Scientist: How does a nanobody grip a helical surface where acidic side chains lie among histidines, arginines and small nonpolar patches? That is the problem at this site on a CopG family ribbon-helix-helix protein from an unclassified Candidatus Bathyarchaeota archaeon.

The target, possibly one domain of the protein, is: MQKTAERLVVPVRFSRSEIEKIDKTVERLGLKSRSELIREATEKYIQEAGSLKVIEIRDNVSLQEAKAEILAYLRHHKEAETFDIANDLRLDLDLTVRALKELWEEGKVS

The starting nanobody, numbered sequentially rather than by an antibody scheme, is: QVQLVESGGGLVQVGGSLRLSCVVSGSVSSSHIYGWYRQAPGKRREMVADIYGSGFADYAGSVKGRFTISRDNAKKTSYLQMNNVKPEDTGVYYCRLYLEPDYWGQGTQVTVSS

Predicted starting complex, target first:
Amino acid sequence: MQKTAERLVVPVRFSRSEIEKIDKTVERLGLKSRSELIREATEKYIQEAGSLKVIEIRDNVSLQEAKAEILAYLRHHKEAETFDIANDLRLDLDLTVRALKELWEEGKVS
Amino acid sequence: QVQLVESGGGLVQVGGSLRLSCVVSGSVSSSHIYGWYRQAPGKRREMVADIYGSGFADYAGSVKGRFTISRDNAKKTSYLQMNNVKPEDTGVYYCRLYLEPDYWGQGTQVTVSS
Repeated sequence: MQKTAERLVVPVRFSRSEIEKIDKTVERLGLKSRSELIREATEKYIQEAGSLKVIEIRDNVSLQEAKAEILAYLRHHKEAETFDIANDLRLDLDLTVRALKELWEEGKVS
Repeated sequence: QVQLVESGGGLVQVGGSLRLSCVVSGSVSSSHIYGWYRQAPGKRREMVADIYGSGFADYAGSVKGRFTISRDNAKKTSYLQMNNVKPEDTGVYYCRLYLEPDYWGQGTQVTVSS
């Protein structure tokens, strides 16, 4: 027997700057409330997270190949974080960290 | 031994479209980066677009939104779709394969008529 679905309160804390961004987005998109934005964003994220399972990490990428790709990528994305690099290049996170460490030791990245 | 052969260059009118192809012969992995570069008379060769093994692409600011780089790993081919071309797009376009050492194609001429 299925439980009747009712809306529950989930308390969430946002920083002041996050709330300012939320309010601007609510206004820009013509939404009725913060809650509407949050609910729609959550639903969209859940749907996209399901689809993220089709984006697989590349196998057969050597450390040297990863270093070459990461170095080229960073020329255009100087403020990229390790996760951004791994996601865009579809590299294993451990391989990405190892490649970045070697590039750092070689003086090719800061 | 790896060879790159560009094709698809030619004369195109301002605002028109052109598609360049780069076919790679030889044994290469799908992890390599294809690049397209161009060189106008009297200028240095400049990057136009790179496409990574993942399919992620970077573009020079001057072509972003107008050019699209793509790759077909089964055919070992990279494409550069040039839309809304401008006179400053005129030059010799080179395909590059990022290996050690790098491999370059012979170049294909693109001329944009005003």

Colleague: It has to meet the polar groups while covering the nonpolar ones. Every structure and outcome we discuss is a computed prediction, not a laboratory measurement. At the start, the binder's CDR1 loop faces target Arg58, Glu65 and Glu69. Its CDR2 spreads over target Glu69, Ala72, Tyr73, His76, His77 and the stretch from Asp88 to Arg90, while framework Met47 rests on target His76.

Scientist: Each round mutates the working design, meaning the best nanobody so far. What does Ser54→Tyr in CDR2 do?

Colleague: Predicted affinity falls. The serine hydrogen-bonds to the backbone of target Asp88 and lies against Leu89 and Arg90. With tyrosine, no reliable binding arrangement emerges, perhaps because the ring cannot fit so close to the target's backbone. Serine stays.

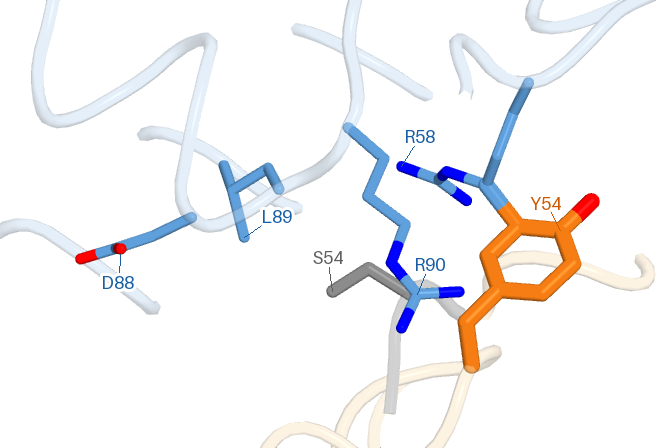
Binder Ser54→Tyr beside target Arg58, Asp88, Leu89 and Arg90, with the old side chain gray, the new one orange and target residues blue. Dashes in these pictures mark polar contacts in a single prediction; the text follows the consensus of the predictions, so the two can differ.

Scientist: And Asp50→Asn, also in CDR2?

Colleague: Predicted binding is essentially unchanged. The aspartate only grazes target His76, while the neutral amide makes a hydrogen bond to it. That bond may merely replace one to water, and the working design keeps Asp50.

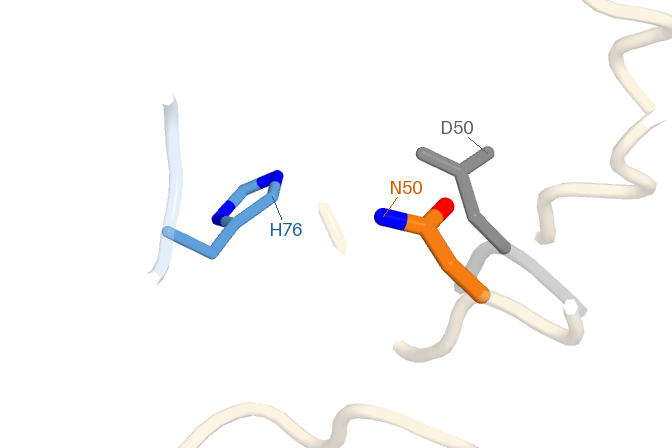
Binder Asp50→Asn with target His76.

Scientist: What about Tyr52→Phe in CDR2, together with Tyr98→Leu and Glu100→Phe in CDR3?

Colleague: Computed binding goes up, and all three enter the working design. Phe52 keeps the tyrosine's packing on target Ala72, Tyr73 and Leu89, but loses its contact with Glu69 and its hydrogen bonds to the backbone of Ala72 and Tyr73. Position 98 has no lasting contact either way. Phe100 reaches target Ala68, where the glutamate had no stable partner.

Binder Leu99 also settles on Ala68, and binder Ser31 gains packing and a hydrogen bond with target Glu69. Trading an acid for a nonpolar ring plausibly suits this acidic helix, but no single mutation can take the credit.

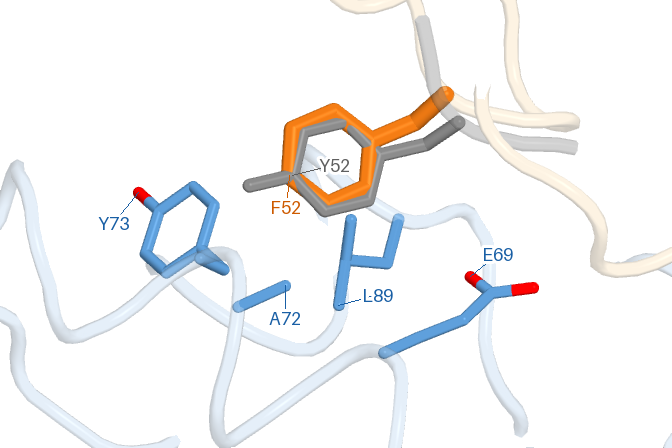
Binder Tyr52→Phe among target Glu69, Ala72, Tyr73 and Leu89.

Scientist: How does Ser30→Phe in CDR1 fare?

Colleague: Predicted affinity is lower, so it is dropped. The serine just brushes target Arg58 and Asn60, and the phenylalanine variant has no dependable placement. A bulky, greasy ring may be a poor match for this polar edge.

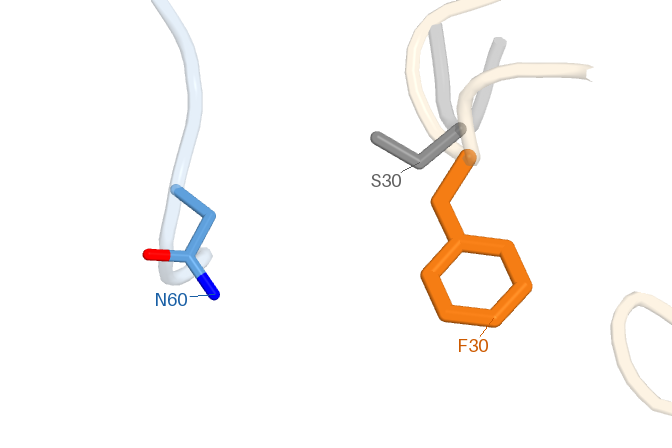
Binder Ser30→Phe near target Asn60.

Scientist: Suppose we combine Val28→Ile and His32→Ala in CDR1 with Ala57→Thr in CDR2.

Colleague: Computed binding stays about level. None of these positions holds a steady contact with the target, before or after, which probably explains the indifference. The working design stays as it is.

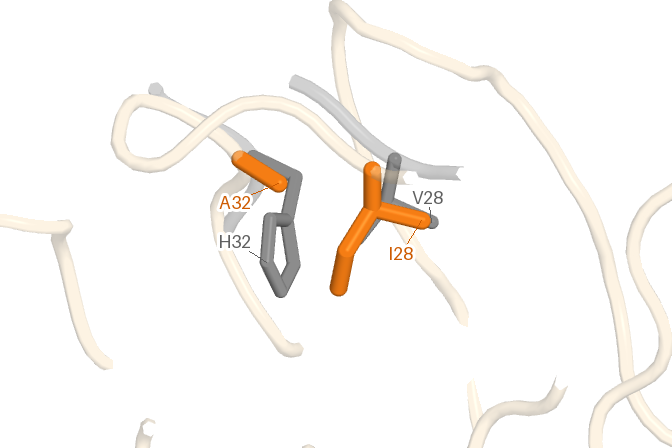
Binder Val28→Ile and His32→Ala, with no target residue close enough to draw.

Scientist: And Val28→Ile alone?

Colleague: Predicted affinity hardly moves. The slightly longer side chain still finds no partner. Binder Ser31 and Leu99 stop packing on target Glu69, at no evident cost, and Val28 is retained.

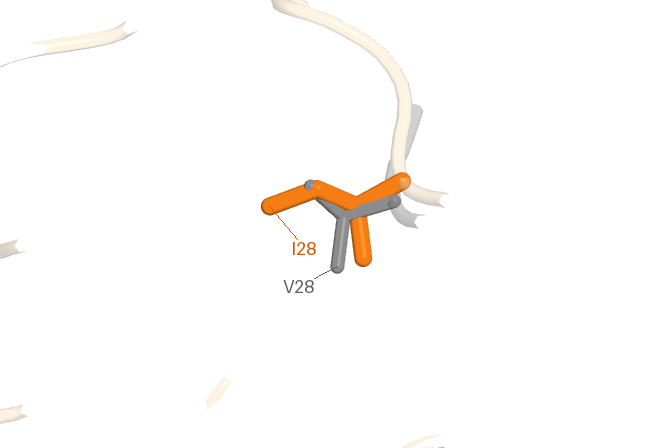
Binder Val28→Ile, with no target residue within drawing range.

Scientist: What about His32→Ala alone?

Colleague: Predicted binding is about the same, and His32 stays. Neither side chain engages the target. Binder Ser31 and Leu99 again let go of target Glu69, this time including the serine's hydrogen bond, so those contacts seem dispensable here.

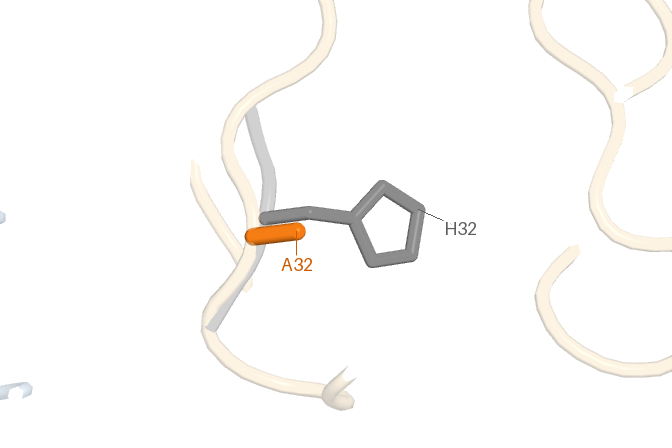
Binder His32→Ala, with no target residue near enough to show.

Scientist: What comes of Phe52→Leu and Phe56→Tyr in CDR2, plus Phe100→Leu in CDR3?

Colleague: Predicted affinity falls sharply, and the set is discarded. In the working design, Phe52 covers target Ala72, Tyr73 and Leu89, Phe56 lies on Tyr73, His77 and Asp88, and Phe100 touches Ala68. The variant has no trustworthy binding arrangement. Losing flat aromatic surface is a possible cause, though this round cannot assign blame.

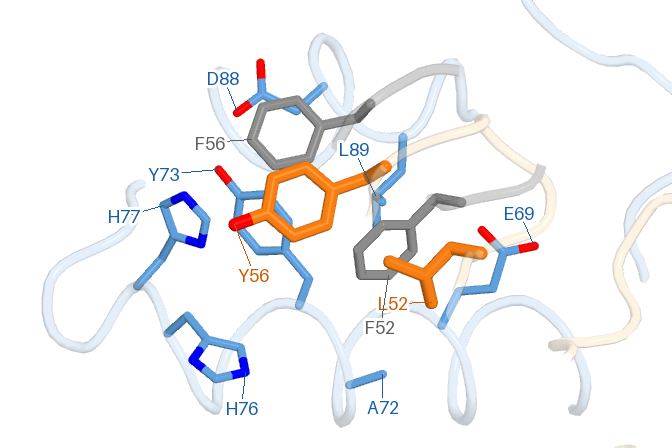
Binder Phe52→Leu and Phe56→Tyr with target Glu69, Ala72, Tyr73, His76, His77, Asp88 and Leu89.

Scientist: And the binder's Asp58→Ser, in CDR2?

Colleague: Computed binding goes down. The aspartate sits against target His76 and His77 and hydrogen-bonds to His77. With serine, the complex is not placed with any confidence. Serine may be too short to reach the histidines, so aspartate remains.

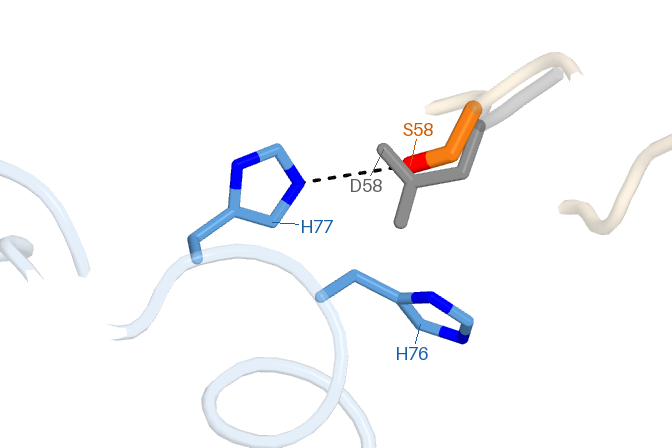
Binder Asp58→Ser beside target His76 and His77.

Scientist: What does Leu99→Thr do in CDR3?

Colleague: Predicted binding is roughly unchanged. Leucine rests on target Ala68 and Glu69, whereas the shorter threonine makes no lasting contact. Binder Ser29 also loses its hydrogen bond to target Glu65, and binder Ser31 its packing on Glu69. The contacts don't explain why this costs so little. Leu99 stays.

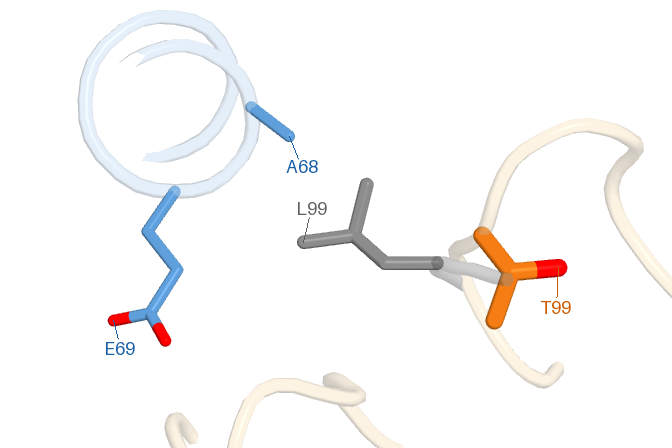
Binder Leu99→Thr near target Ala68 and Glu69.

Scientist: And Pro101→Asp, in the same loop?

Colleague: Predicted affinity rises substantially, and Asp101 joins the working design. Neither residue has a steady target contact, but the neighbors shift. Binder Leu99 moves from target Glu69 to Glu65, and binder Phe100 gains packing on target Gln64. Proline restricts the backbone, so replacing it may let CDR3 lie better along the helix. That is an inference, and the contacts alone don't account for so large a gain.

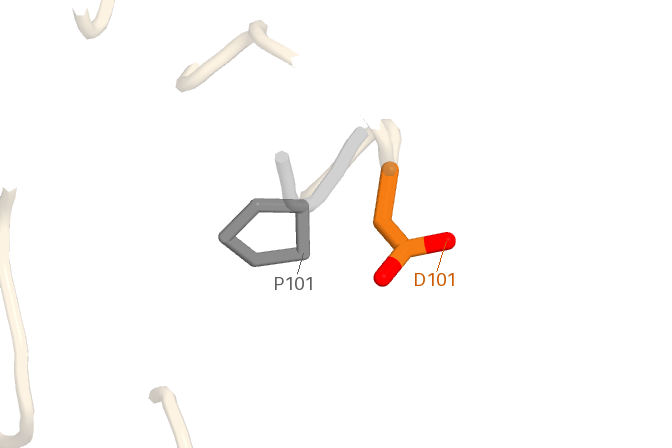
Binder Pro101→Asp, with the old binder overlaid on the new pose and no target residue close enough to draw.

Scientist: How about His32→Ala, Phe56→Tyr and Asp58→Phe together on the binder?

Colleague: Computed binding holds about steady, so none is adopted. Ala32 has no stable contact. Tyr56 keeps the ring on target Tyr73 and Asp88 and hydrogen-bonds to His77. Phe58 gives up the aspartate's bond to His77 but packs against both His76 and His77, while binder Asp50 gains a hydrogen bond to His76. The histidines seem to accept either polar or ring partners, though gains and losses could be cancelling.

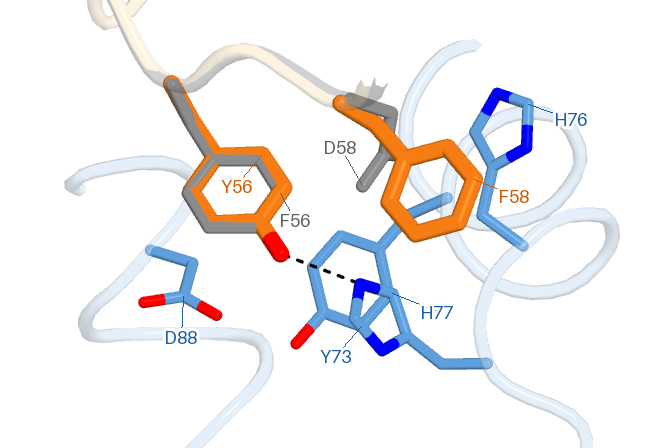
Binder Phe56→Tyr and Asp58→Phe with target Tyr73, His76, His77 and Asp88.

Scientist: What happens with Phe52→Leu by itself?

Colleague: Predicted binding is greatly reduced, and phenylalanine stays. In place of a ring seated on target Ala72, Tyr73 and Leu89, there is no credible bound arrangement. Leucine is also nonpolar, so the patch probably needs the ring's breadth and flatness. This mutation could have been enough to cause the earlier drop in the set containing it.

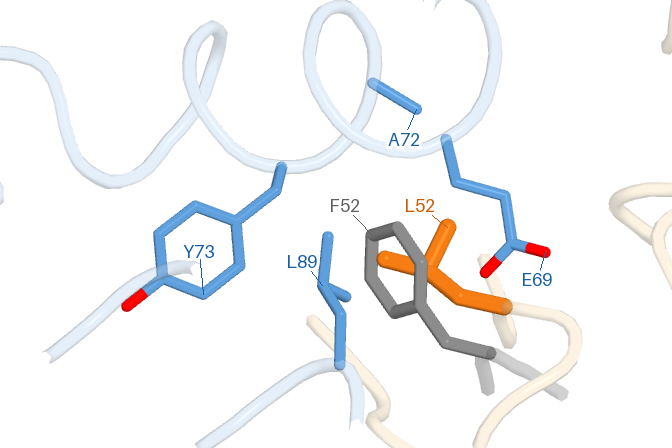
Binder Phe52→Leu among target Glu69, Ala72, Tyr73 and Leu89.

Scientist: And next door, Gly53→Lys?

Colleague: Computed binding goes down steeply. Glycine sits at the fringe of target Arg58, Glu69 and Arg90, and lysine presses against Arg58, bringing positive charges together. Binder Ser30 gains a hydrogen bond to target Glu65, and binder Phe52 and Leu99 pick up Glu69.

However, binder Ser29 and Ser31 lose their bonds to target Glu65 and Arg58 respectively, and binder Met47 leaves target His76. Repulsion, crowding or lost backbone freedom could each be responsible. Glycine is kept.

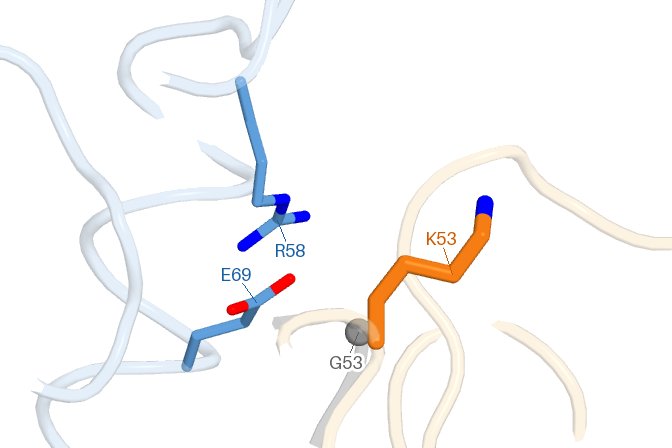
Binder Gly53→Lys near target Arg58 and Glu69.

Scientist: What is the result of Phe56→Arg?

Colleague: Predicted affinity is much lower. Arginine forms a salt bridge with target Asp88 and a hydrogen bond with His77, but the ring's packing on Tyr73 and His77 is gone. Those polar bonds apparently cannot replace the aromatic contact, which tyrosine preserved on Tyr73. Phe56 remains.

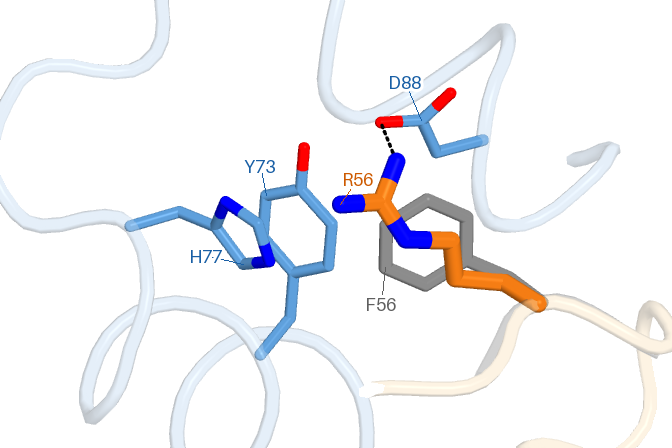
Binder Phe56→Arg with target Tyr73, His77 and Asp88.

Scientist: And Phe52→Trp?

Colleague: Predicted affinity falls. Tryptophan still covers target Ala72, Tyr73 and Leu89, and adds packing on Glu69 and a hydrogen bond to its backbone. Binder Ser30 gains hydrogen bonding to target Arg58, but binder Ser29 loses target Glu65 and binder Leu99 loses target Ala68. The larger ring may nudge the other loops out of position, so phenylalanine is retained.

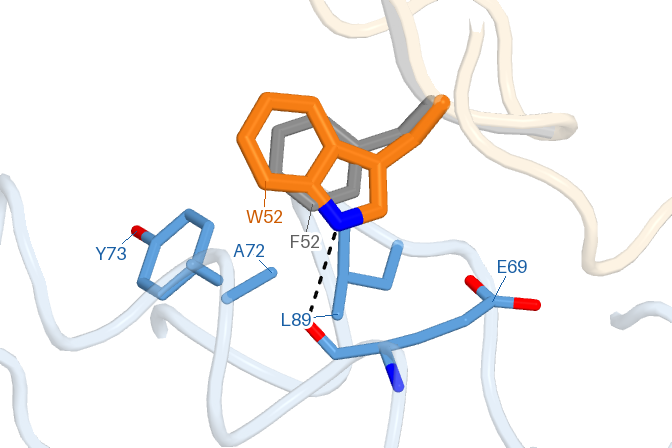
Binder Phe52→Trp against target Glu69, Ala72, Tyr73 and Leu89.

Scientist: What does Ser31→Gly do in CDR1?

Colleague: Predicted binding is reduced. The serine hydrogen-bonds to target Arg58 and Glu69 and lies against Glu65 and Glu69, while glycine only skims Arg58 and Glu69. A hydroxyl can both donate and accept hydrogen bonds, which likely suits this spot between opposite charges. Ser31 stays.

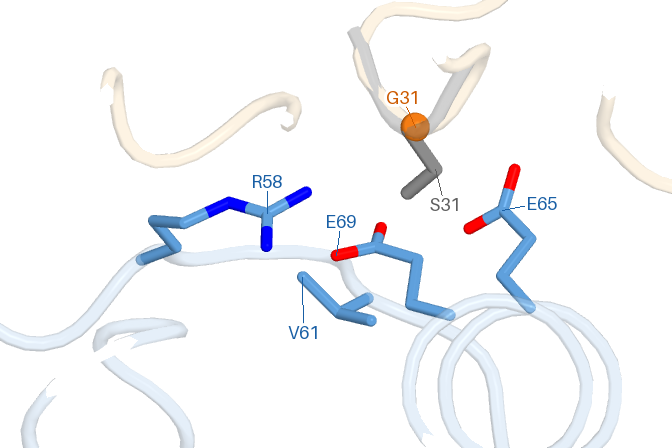
Binder Ser31→Gly with target Arg58, Val61, Glu65 and Glu69.

Scientist: What about Ile33→Val in CDR1, with Phe56→Tyr and Phe100→Glu?

Colleague: Computed binding goes down, and the set is not kept. Val33 still touches target Glu69, and Tyr56 keeps the phenylalanine's contacts while adding a hydrogen bond to target His77. Glu100 hardly reaches target Gln64, where the ring covered Gln64, Glu65 and Ala68. Binder Phe52 picks up Glu69, and binder Ser31 loses its hydrogen bond there. An acid replacing a ring near Glu65 is the likeliest cause, but it is not tested alone.

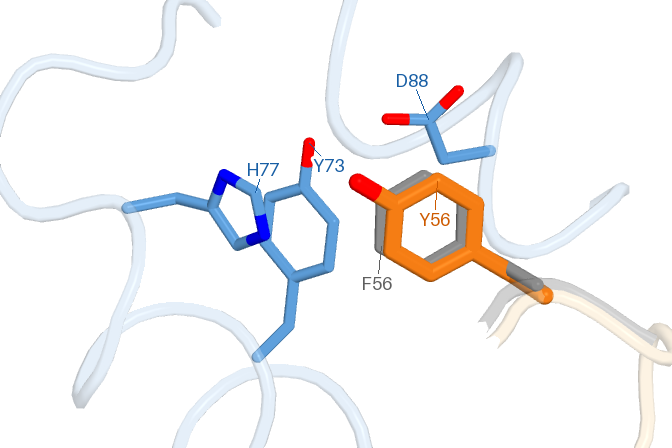
Binder Phe56→Tyr with target Tyr73, His77 and Asp88.

Scientist: Which design is best overall?

Colleague: The one carrying Tyr52→Phe, Tyr98→Leu, Glu100→Phe and Pro101→Asp. Its predicted affinity is far higher than the starting nanobody's, although the modelled interface is only moderately certain and leaves binder Arg96 near the like charge of target Arg75.

Its sequence is: QVQLVESGGGLVQVGGSLRLSCVVSGSVSSSHIYGWYRQAPGKRREMVADIFGSGFADYAGSVKGRFTISRDNAKKTSYLQMNNVKPEDTGVYYCRLLLFDDYWGQGTQVTVSS

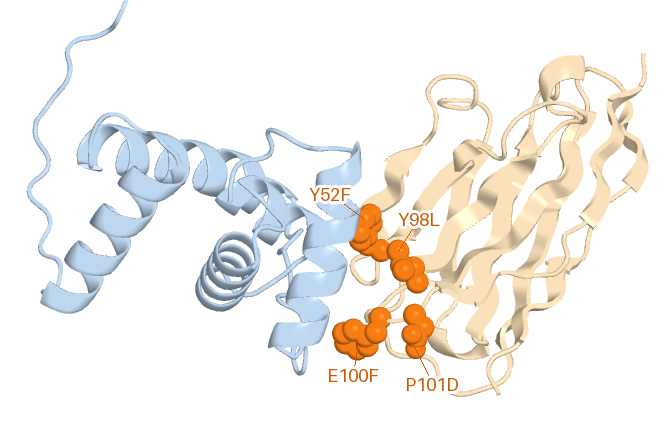
The whole final complex, with the target pale blue, the binder pale orange and the side chains that differ from the start as orange spheres.

Scientist: So what does this target want from a binder?

Colleague: The predictions favor aromatic rings in CDR2, flanked by small residues. Binder position 52 suits phenylalanine over target Ala72, Tyr73 and Leu89, with tryptophan worse and leucine much worse. Position 56 needs a ring against target Tyr73, and tyrosine appears tolerated. Around them, the favored binder residues are Gly53, Ser54 by the backbone of target Asp88, Ser31 between target Arg58 and Glu69, and a side chain at 58 long enough to reach the target's histidines.

In CDR3, they favor aspartate over proline at 101 and, less certainly, phenylalanine at 100 along target Gln64, Glu65 and Ala68. Binder positions 28, 32 and 57 matter little in the variants tried. The predictions argue against bulky rings at binder positions 30 and 54, lysine at 53, and giving up the ring at 56 for a salt bridge.